Student: The target is an erythroferrone-like protein from Rhipicephalinae, possibly a single domain: MFRAPLSGLYLFFATAFATRPTSARALRKQLETSANDASLLVCVNARCQKNLSLRTTSEFSDGEYTMSLAVNGPLMLRAGQVVSLWFHNRTPYQITIHEGSQFSGFLVGL

The starting nanobody, numbered sequentially, is: QVQLQESGGGLVQAGGSLRLSCAASGRTFSIFRMGWFRQAPGKEREFVAAIDWSGGSTYDADSVKGRFAISRDNAKNTVYLQMNSLKPEDTAVYYCAASNYAPIGGPGVQYNYWGQGTQVTVSS

Folding the sequences together gives this model.
């Protein structure tokens, strides 16, 4: 997590590497009715609403068990606001976030 | 979407036991972290217990540690709260909650689905 020391414009960079089980059998109905995407989100004060967050969405391609997500962008912050990184799982799979995921940000201007 | 329905609340004497259930319907239950919260009249909603998606890790509030146990049965899409050694202070509406958001590299949980609640009343 990142706490803004000053009010201003910040630029954030986040990456995550996620995997799903390779041996799981899902019921056909579950696969047909479930979304197959997940999102990486940069949220302010743990509020992940569309206009208060950065987000990117990806899905597993056929035959793929891993996904790579990257989100970059600006957030206007007030001093003391907290920025945190979140994974929103809309797939029918239990997802593991692997070592190598990164989160950084810096003040660009006031 | 997931829909949550609590059951098993009621009136019980101090020192007694009660088991709450929360049935989930909709999307795949096994991807959700589950939790129980409670709200007494005139007080803010407070955390009681949480369980990860696999049931391997559980977390209890200090006020209920050793007395309450959360568990889950992913085959039945149900989470439970076993409440033992009940006290009048445990009187509250109990809420089941679910999350498919996971923090990366930080603390916290965002619960984005909530049940309607079930009343638990502990008489002295």
């Amino acid at each position: 997590m990142f706490r803004a020391p000053l009010s201003g414009l910040y630029l954030f960079f986040a990456t995550a590497f996620a995997t799903r089980p390779t041996s799981a059998r899902a019921l056909r109905k579950q696969l047909e009715t479930s979304a197959n995407d997940a999102s990486l989100l940069v949220c302010v004060n743990a509020r992940c609403q569309k206009n208060l967050s950065l987000r990117t969405t990806s899905e597993f391609s056929d035959g793929e068990y891993t996904m790579s997500l990257a989100v970059n962008g600006p957030l206007m912050l007030r001093a003391g606001q907290v920025v945190s990184l979140w994974f929103h799982n809309r797939t029918p799979y239990q997802i593991t976030i692997h070592e190598g995921s990164q989160f950084s940000g810096f003040l660009v201007g006031l | 979407q997931v829909q949550l329905q609590e059951s098993g609340g009621g009136l019980v004497q101090a020192g007694g036991s009660l088991r709450l259930s929360c049935a989930a319907s909709g999307r795949t239950f096994s991807i959700f972290r589950m939790g129980w919260f409670r709200q007494a009249p005139g007080k803010e909603r407070e955390f009681v217990a949480a369980i990860d998606w696999s049931g391997g890790s559980t977390y209890d509030a200090d006020s209920v540690k050793g007395r309450f146990a959360i568990s889950r049965d992913n085959a039945k899409n149900t989470v439970y709260l076993q409440m033992n050694s009940l006290k009048p202070e445990d009187t509250a509406v109990y809420y089941c909650a679910a999350s498919n958001y996971a923090p990366i590299g930080g603390p916290g949980v965002q619960y984005n689905y909530w049940g309607q609640g079930t009343q638990v009343t502990v008489s002295s």

Tutor: All structures and binding changes here are computed predictions, with nothing measured in the lab.

Student: The first trial puts phenylalanine in place of the binder's Tyr101, in CDR3, which packs against the target's Trp86 and His88 and hydrogen-bonds to His88. Is the target predicted to be bound less tightly?

Tutor: Yes, far less tightly, and no reliable pose emerges. Only a hydroxyl is removed, though that does not prove its hydrogen bond essential.

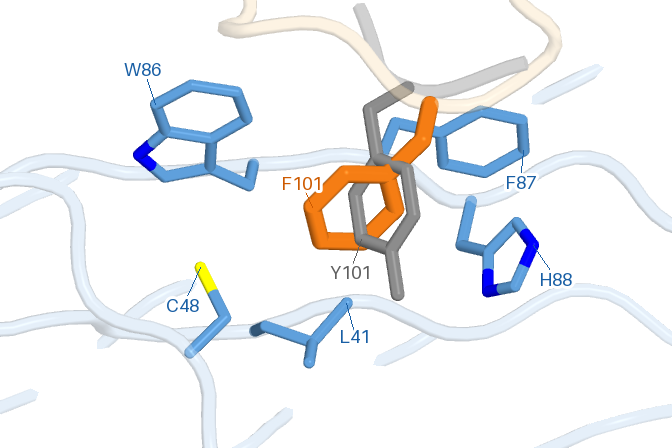
Phenylalanine in place of Tyr101 near Trp86 and His88, with the old side chain gray, the new one orange and target residues blue. In every panel, a dashed line is a polar contact in that particular model; the text follows the consensus of the predictions, so the two can differ.

Student: Next come phenylalanine in place of Ala102, which pairs backbones with the target's Phe87, and glutamate in place of Gln110, which touches Trp86 and hydrogen-bonds to Ala46's backbone. Which is predicted to bind more tightly, this variant or the starting design?

Tutor: The starting design. Phe102 adds packing on Phe87 and Asn89, but Glu110 loses the Ala46 bond, perhaps because glutamate cannot donate one. Either mutation could be responsible.

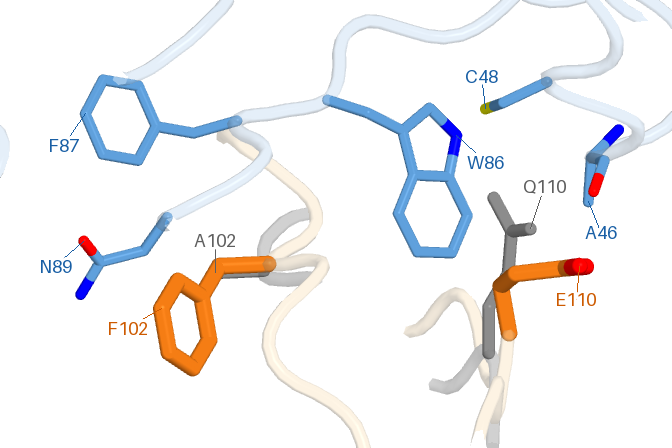
Phenylalanine in place of Ala102 and glutamate in place of Gln110, with Ala46, Trp86 and Phe87.

Student: Is aspartate in place of Gly105, which grazes the target's Met1, harmful or helpful?

Tutor: Harmful, in the prediction, despite new hydrogen bonds to the Met1 and Leu85 backbones and packing on the target's Phe103. The contacts don't explain it.

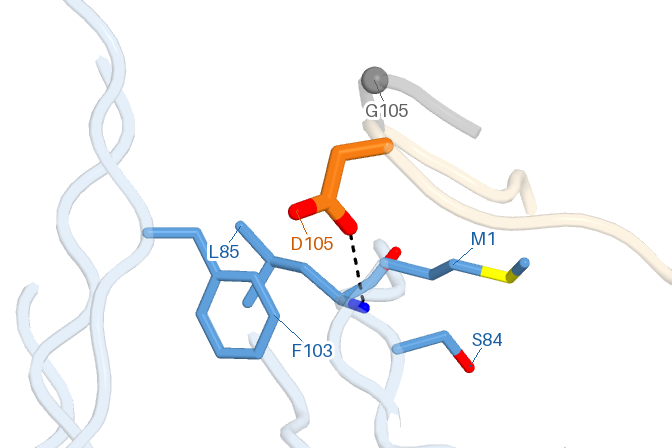
Aspartate in place of Gly105, with the target's Met1, Leu85 and Phe103.

Student: Will predicted binding weaken with leucine in place of Ala102, whose only contact is that backbone pairing?

Tutor: No, it tightens, and this becomes the template for further mutations. Leu102 keeps the pairing and packs on the target's Phe87 and Ile95, probably covering greasy surface that alanine cannot reach.

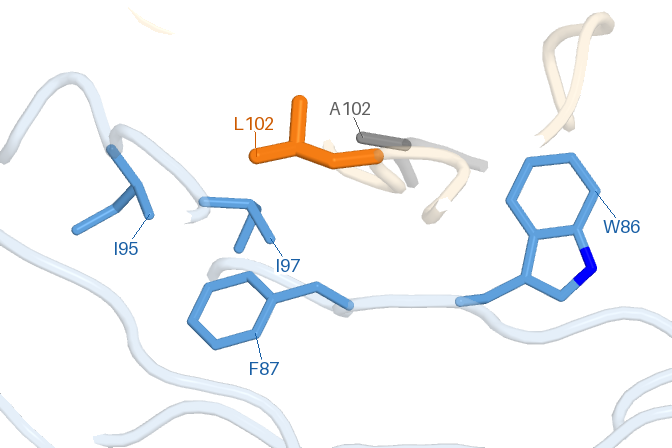
Leucine in place of Ala102, with Phe87 and Ile95.

Student: Take valine in place of Tyr101, which now touches the target's Cys48 as well as Trp86 and His88. Does the variant or the template bind more tightly?

Tutor: The template is predicted to, by far. The variant has no dependable pose; valine may be too short to stand in for the ring.

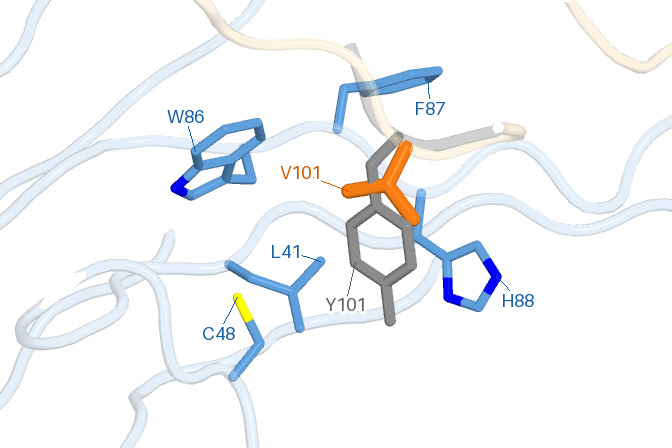
Valine in place of Tyr101, with Cys48, Trp86 and His88.

Student: Is it harmful or helpful to combine glutamate in place of that tyrosine with asparagine in place of Leu102, which lies against Phe87 and Ile95?

Tutor: The prediction is very harmful, with no credible pose. Both mutations remove hydrophobic surface, but their effects cannot be separated.

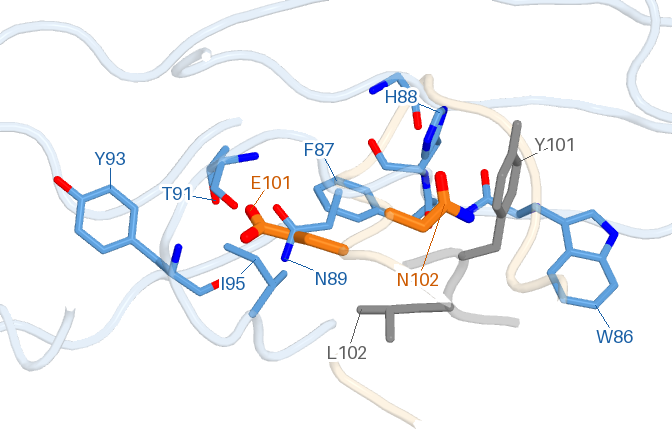
Glutamate in place of Tyr101 and asparagine in place of Leu102, overlaid on the template's pose near Phe87, His88 and Ile95.

Student: Now serine in place of Phe29, a CDR1 residue without steady target contact, and arginine in place of Pro103, which rests on the target's Trp86. Is looser binding expected?

Tutor: No, tighter, and both enter the template. Arg103 still touches Trp86, while Ser29 packs on Tyr93 and pairs backbones with Gln94. Nearby, the binder's Arg27 gains a bond to Ala35, Ser30 switches from Gln94 to Asn89, Phe32 meets Phe87, and Ile31 loses its contacts. CDR1 may be settling into a better fit, though neither mutation can take the credit alone.

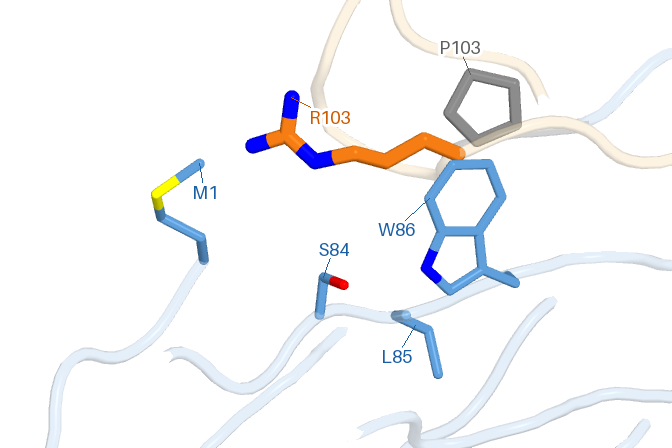
Arginine in place of Pro103, with Leu85 and Trp86.

Student: How does the template compare with valine in place of Gln110, the residue contacting Ala46 and Trp86?

Tutor: The template is predicted to bind more tightly. Val110 keeps Trp86, and the binder's Tyr101 and Leu102 gain some packing, but the Ala46 bond disappears. As with glutamate, a missing hydrogen-bond donor is the likely cost.

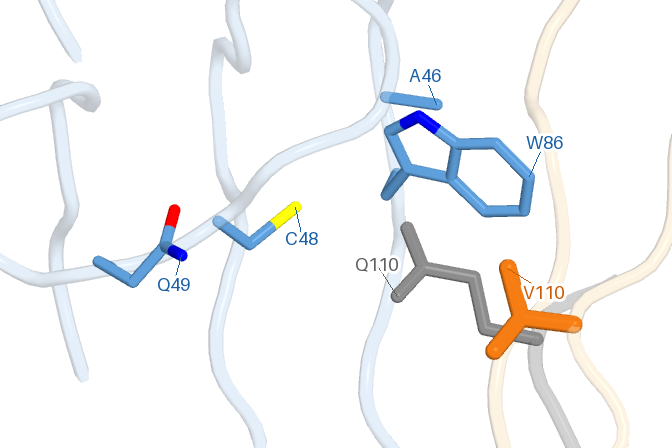
Valine in place of Gln110, with Ala46 and Trp86.

Student: The binder's Ile104 pairs backbones with the target's Leu85 and packs on Leu85, Phe87 and Ile97. Is tyrosine in its place harmful or helpful?

Tutor: Very harmful, as modelled. Tyr104 keeps the pairing and adds a hydrogen bond to Ser101's backbone, but loses Phe87. This hydrophobic patch probably suits a compact aliphatic side chain better.

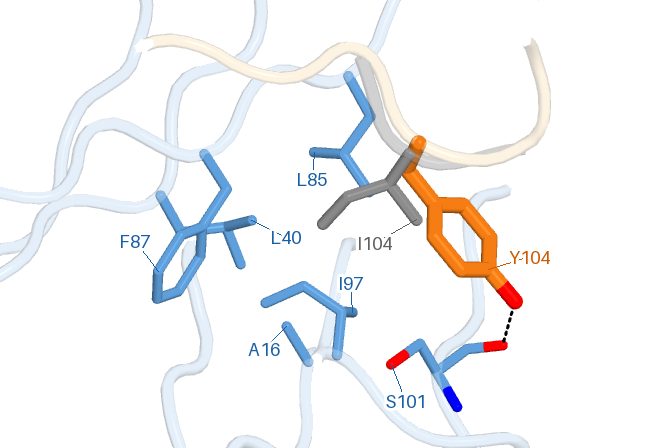
Tyrosine in place of Ile104, with Leu85, Phe87, Ile97 and Ser101.

Student: Will the target be held less tightly with asparagine in place of Tyr101, now contacting only His88, and threonine in place of Arg103, on Trp86?

Tutor: Yes, far less in the prediction, and no convincing pose appears. Earlier results make position 101 the suspect, but threonine may contribute.

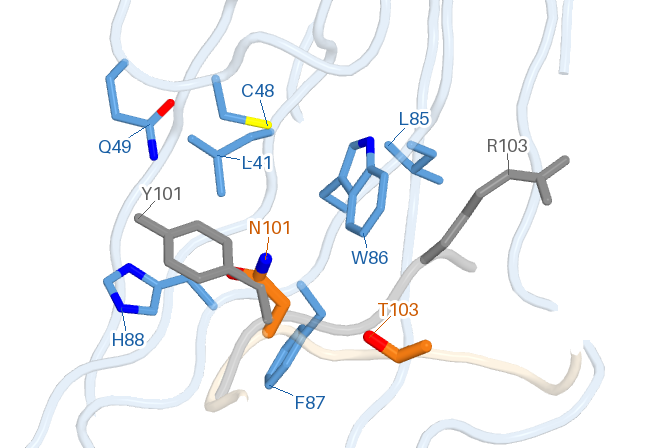
Asparagine in place of Tyr101 and threonine in place of Arg103, overlaid on the template's pose near Trp86 and His88.

Student: Compare the template with threonine in place of Tyr101 plus valine in place of Gln110, the partners of His88 and Ala46. Which is expected to bind more tightly?

Tutor: The template. Both new residues touch Trp86, and Arg103 reaches Met1, but their bonds to His88 and Ala46 are gone. Val110 is unfavorable alone, so threonine's share is unclear.

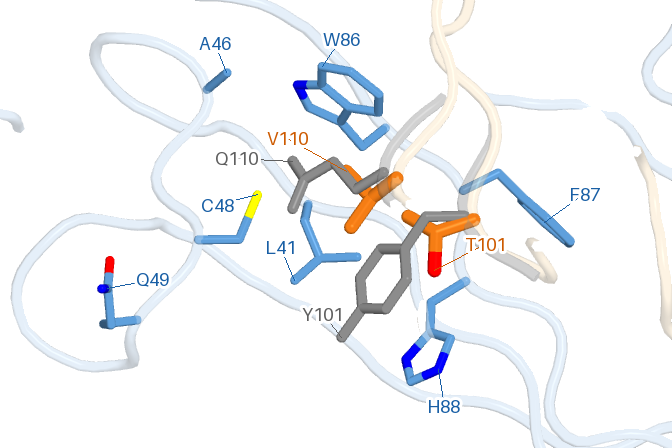
Threonine in place of Tyr101 and valine in place of Gln110, with Ala46, Trp86 and His88.

Student: What about histidine in place of both Ser29, against Tyr93 and Gln94, and Arg103, against Trp86: harmful or helpful?

Tutor: Predicted to be harmful. Those contacts all survive, and His103 adds the target's Ser84, so the cause is not apparent.

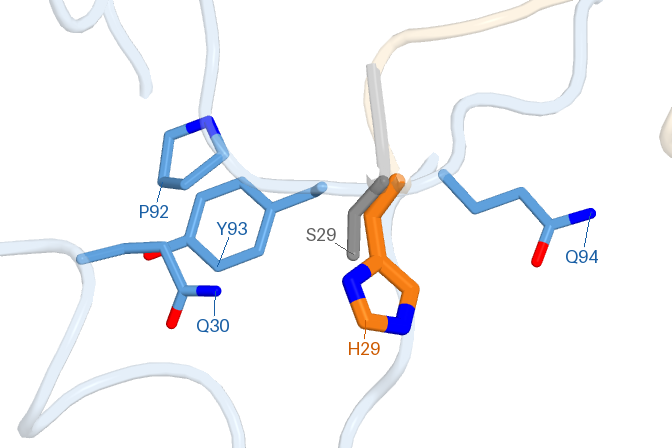
Histidine in place of Ser29, with Tyr93 and Gln94.

Student: Next are threonine in place of Asn100, which packs on and hydrogen-bonds to the target's Asn89, and lysine in place of Leu102, paired with Phe87. Does predicted binding loosen?

Tutor: No, it tightens, and the template takes both. The backbone pairings persist. Thr100 trades its other Asn89 contacts for a hydrogen bond to His88, Lys102 packs on Ile97, presumably through its hydrocarbon stem, and the binder's Ser30 gains a bond to Thr91's backbone. Any of these might help.

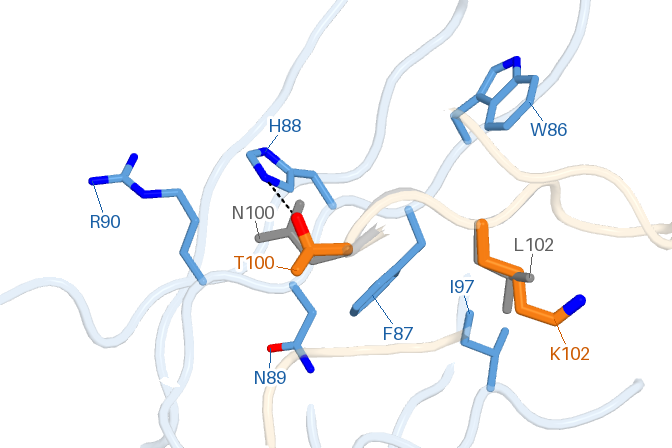
Threonine in place of Asn100 and lysine in place of Leu102, with His88, Asn89 and Ile97.

Student: Consider phenylalanine in place of Ser29, beside Tyr93 and Gln94, with glycine in place of Tyr101, beside His88. Is the variant or the template the tighter binder?

Tutor: The template, by a wide predicted margin; the variant finds no trustworthy pose. Glycine leaves no side chain for His88, and Phe29 may undo the CDR1 shift.

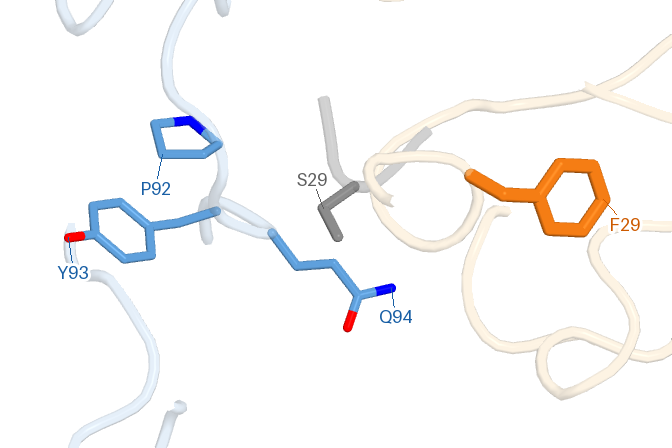
Phenylalanine in place of Ser29, overlaid on the template's pose near Tyr93 and Gln94.

Student: Is leucine in place of Tyr101, which packs on and hydrogen-bonds to His88, harmful or helpful?

Tutor: Neither; it is predicted to be roughly neutral, so tyrosine stays. Leu101 packs on Trp86 and His88, Ile104 gains Trp86, and the binder's Trp53 loses Gln94. Packing apparently can replace the hydrogen bond here. That doesn't explain phenylalanine's result, which comes from a different template.

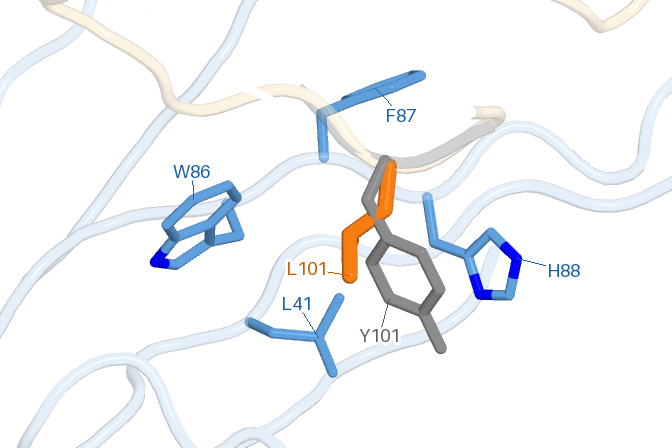
Leucine in place of Tyr101, with Trp86 and His88.

Student: Will binding weaken with tyrosine in place of Lys102, on Phe87 and Ile97, and methionine in place of Arg103, on Trp86?

Tutor: Yes, weaker binding is predicted. Both keep those contacts, Met103 adds the target's Met1 and Tyr101 gains Trp86, while Trp53 loses Gln94. Removing two positive charges might matter, but the contacts offer no clear explanation.

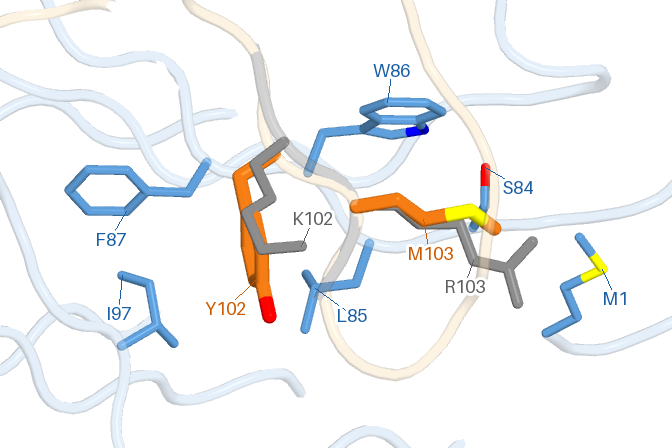
Tyrosine in place of Lys102 and methionine in place of Arg103, with Trp86, Phe87 and Ile97.

Student: Which design is best overall?

Tutor: The one carrying Ser29, Thr100, Lys102 and Arg103, whose interface is confidently modelled and whose predicted binding far exceeds the starting design's: QVQLQESGGGLVQAGGSLRLSCAASGRTSSIFRMGWFRQAPGKEREFVAAIDWSGGSTYDADSVKGRFAISRDNAKNTVYLQMNSLKPEDTAVYYCAASTYKRIGGPGVQYNYWGQGTQVTVSS

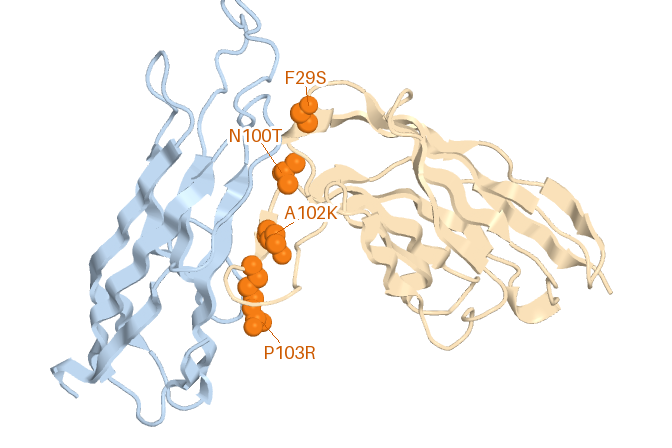
The final complex, with the target pale blue, the binder pale orange and the side chains that differ from the start as orange spheres.

Student: What does this target want from a binder?

Tutor: The predictions favor a CDR3 whose positions 100, 102 and 104 pair backbones with the target's Asn89, Phe87 and Leu85. They favor tyrosine, or possibly leucine, at 101 against His88, a long, non-aromatic side chain at 102, isoleucine in the hydrophobic patch at 104, and glutamine at 110 to bond with Ala46. Thr100, Arg103 on Trp86 and Ser29 beside Tyr93 and Gln94 are supported only in combination with other mutations.

They disfavor phenylalanine or valine at 101, tyrosine at 104, aspartate at 105 and losing the donor at 110. Combinations with a small or polar residue at 101 also fare poorly, and extra contacts alone do not ensure tighter predicted binding.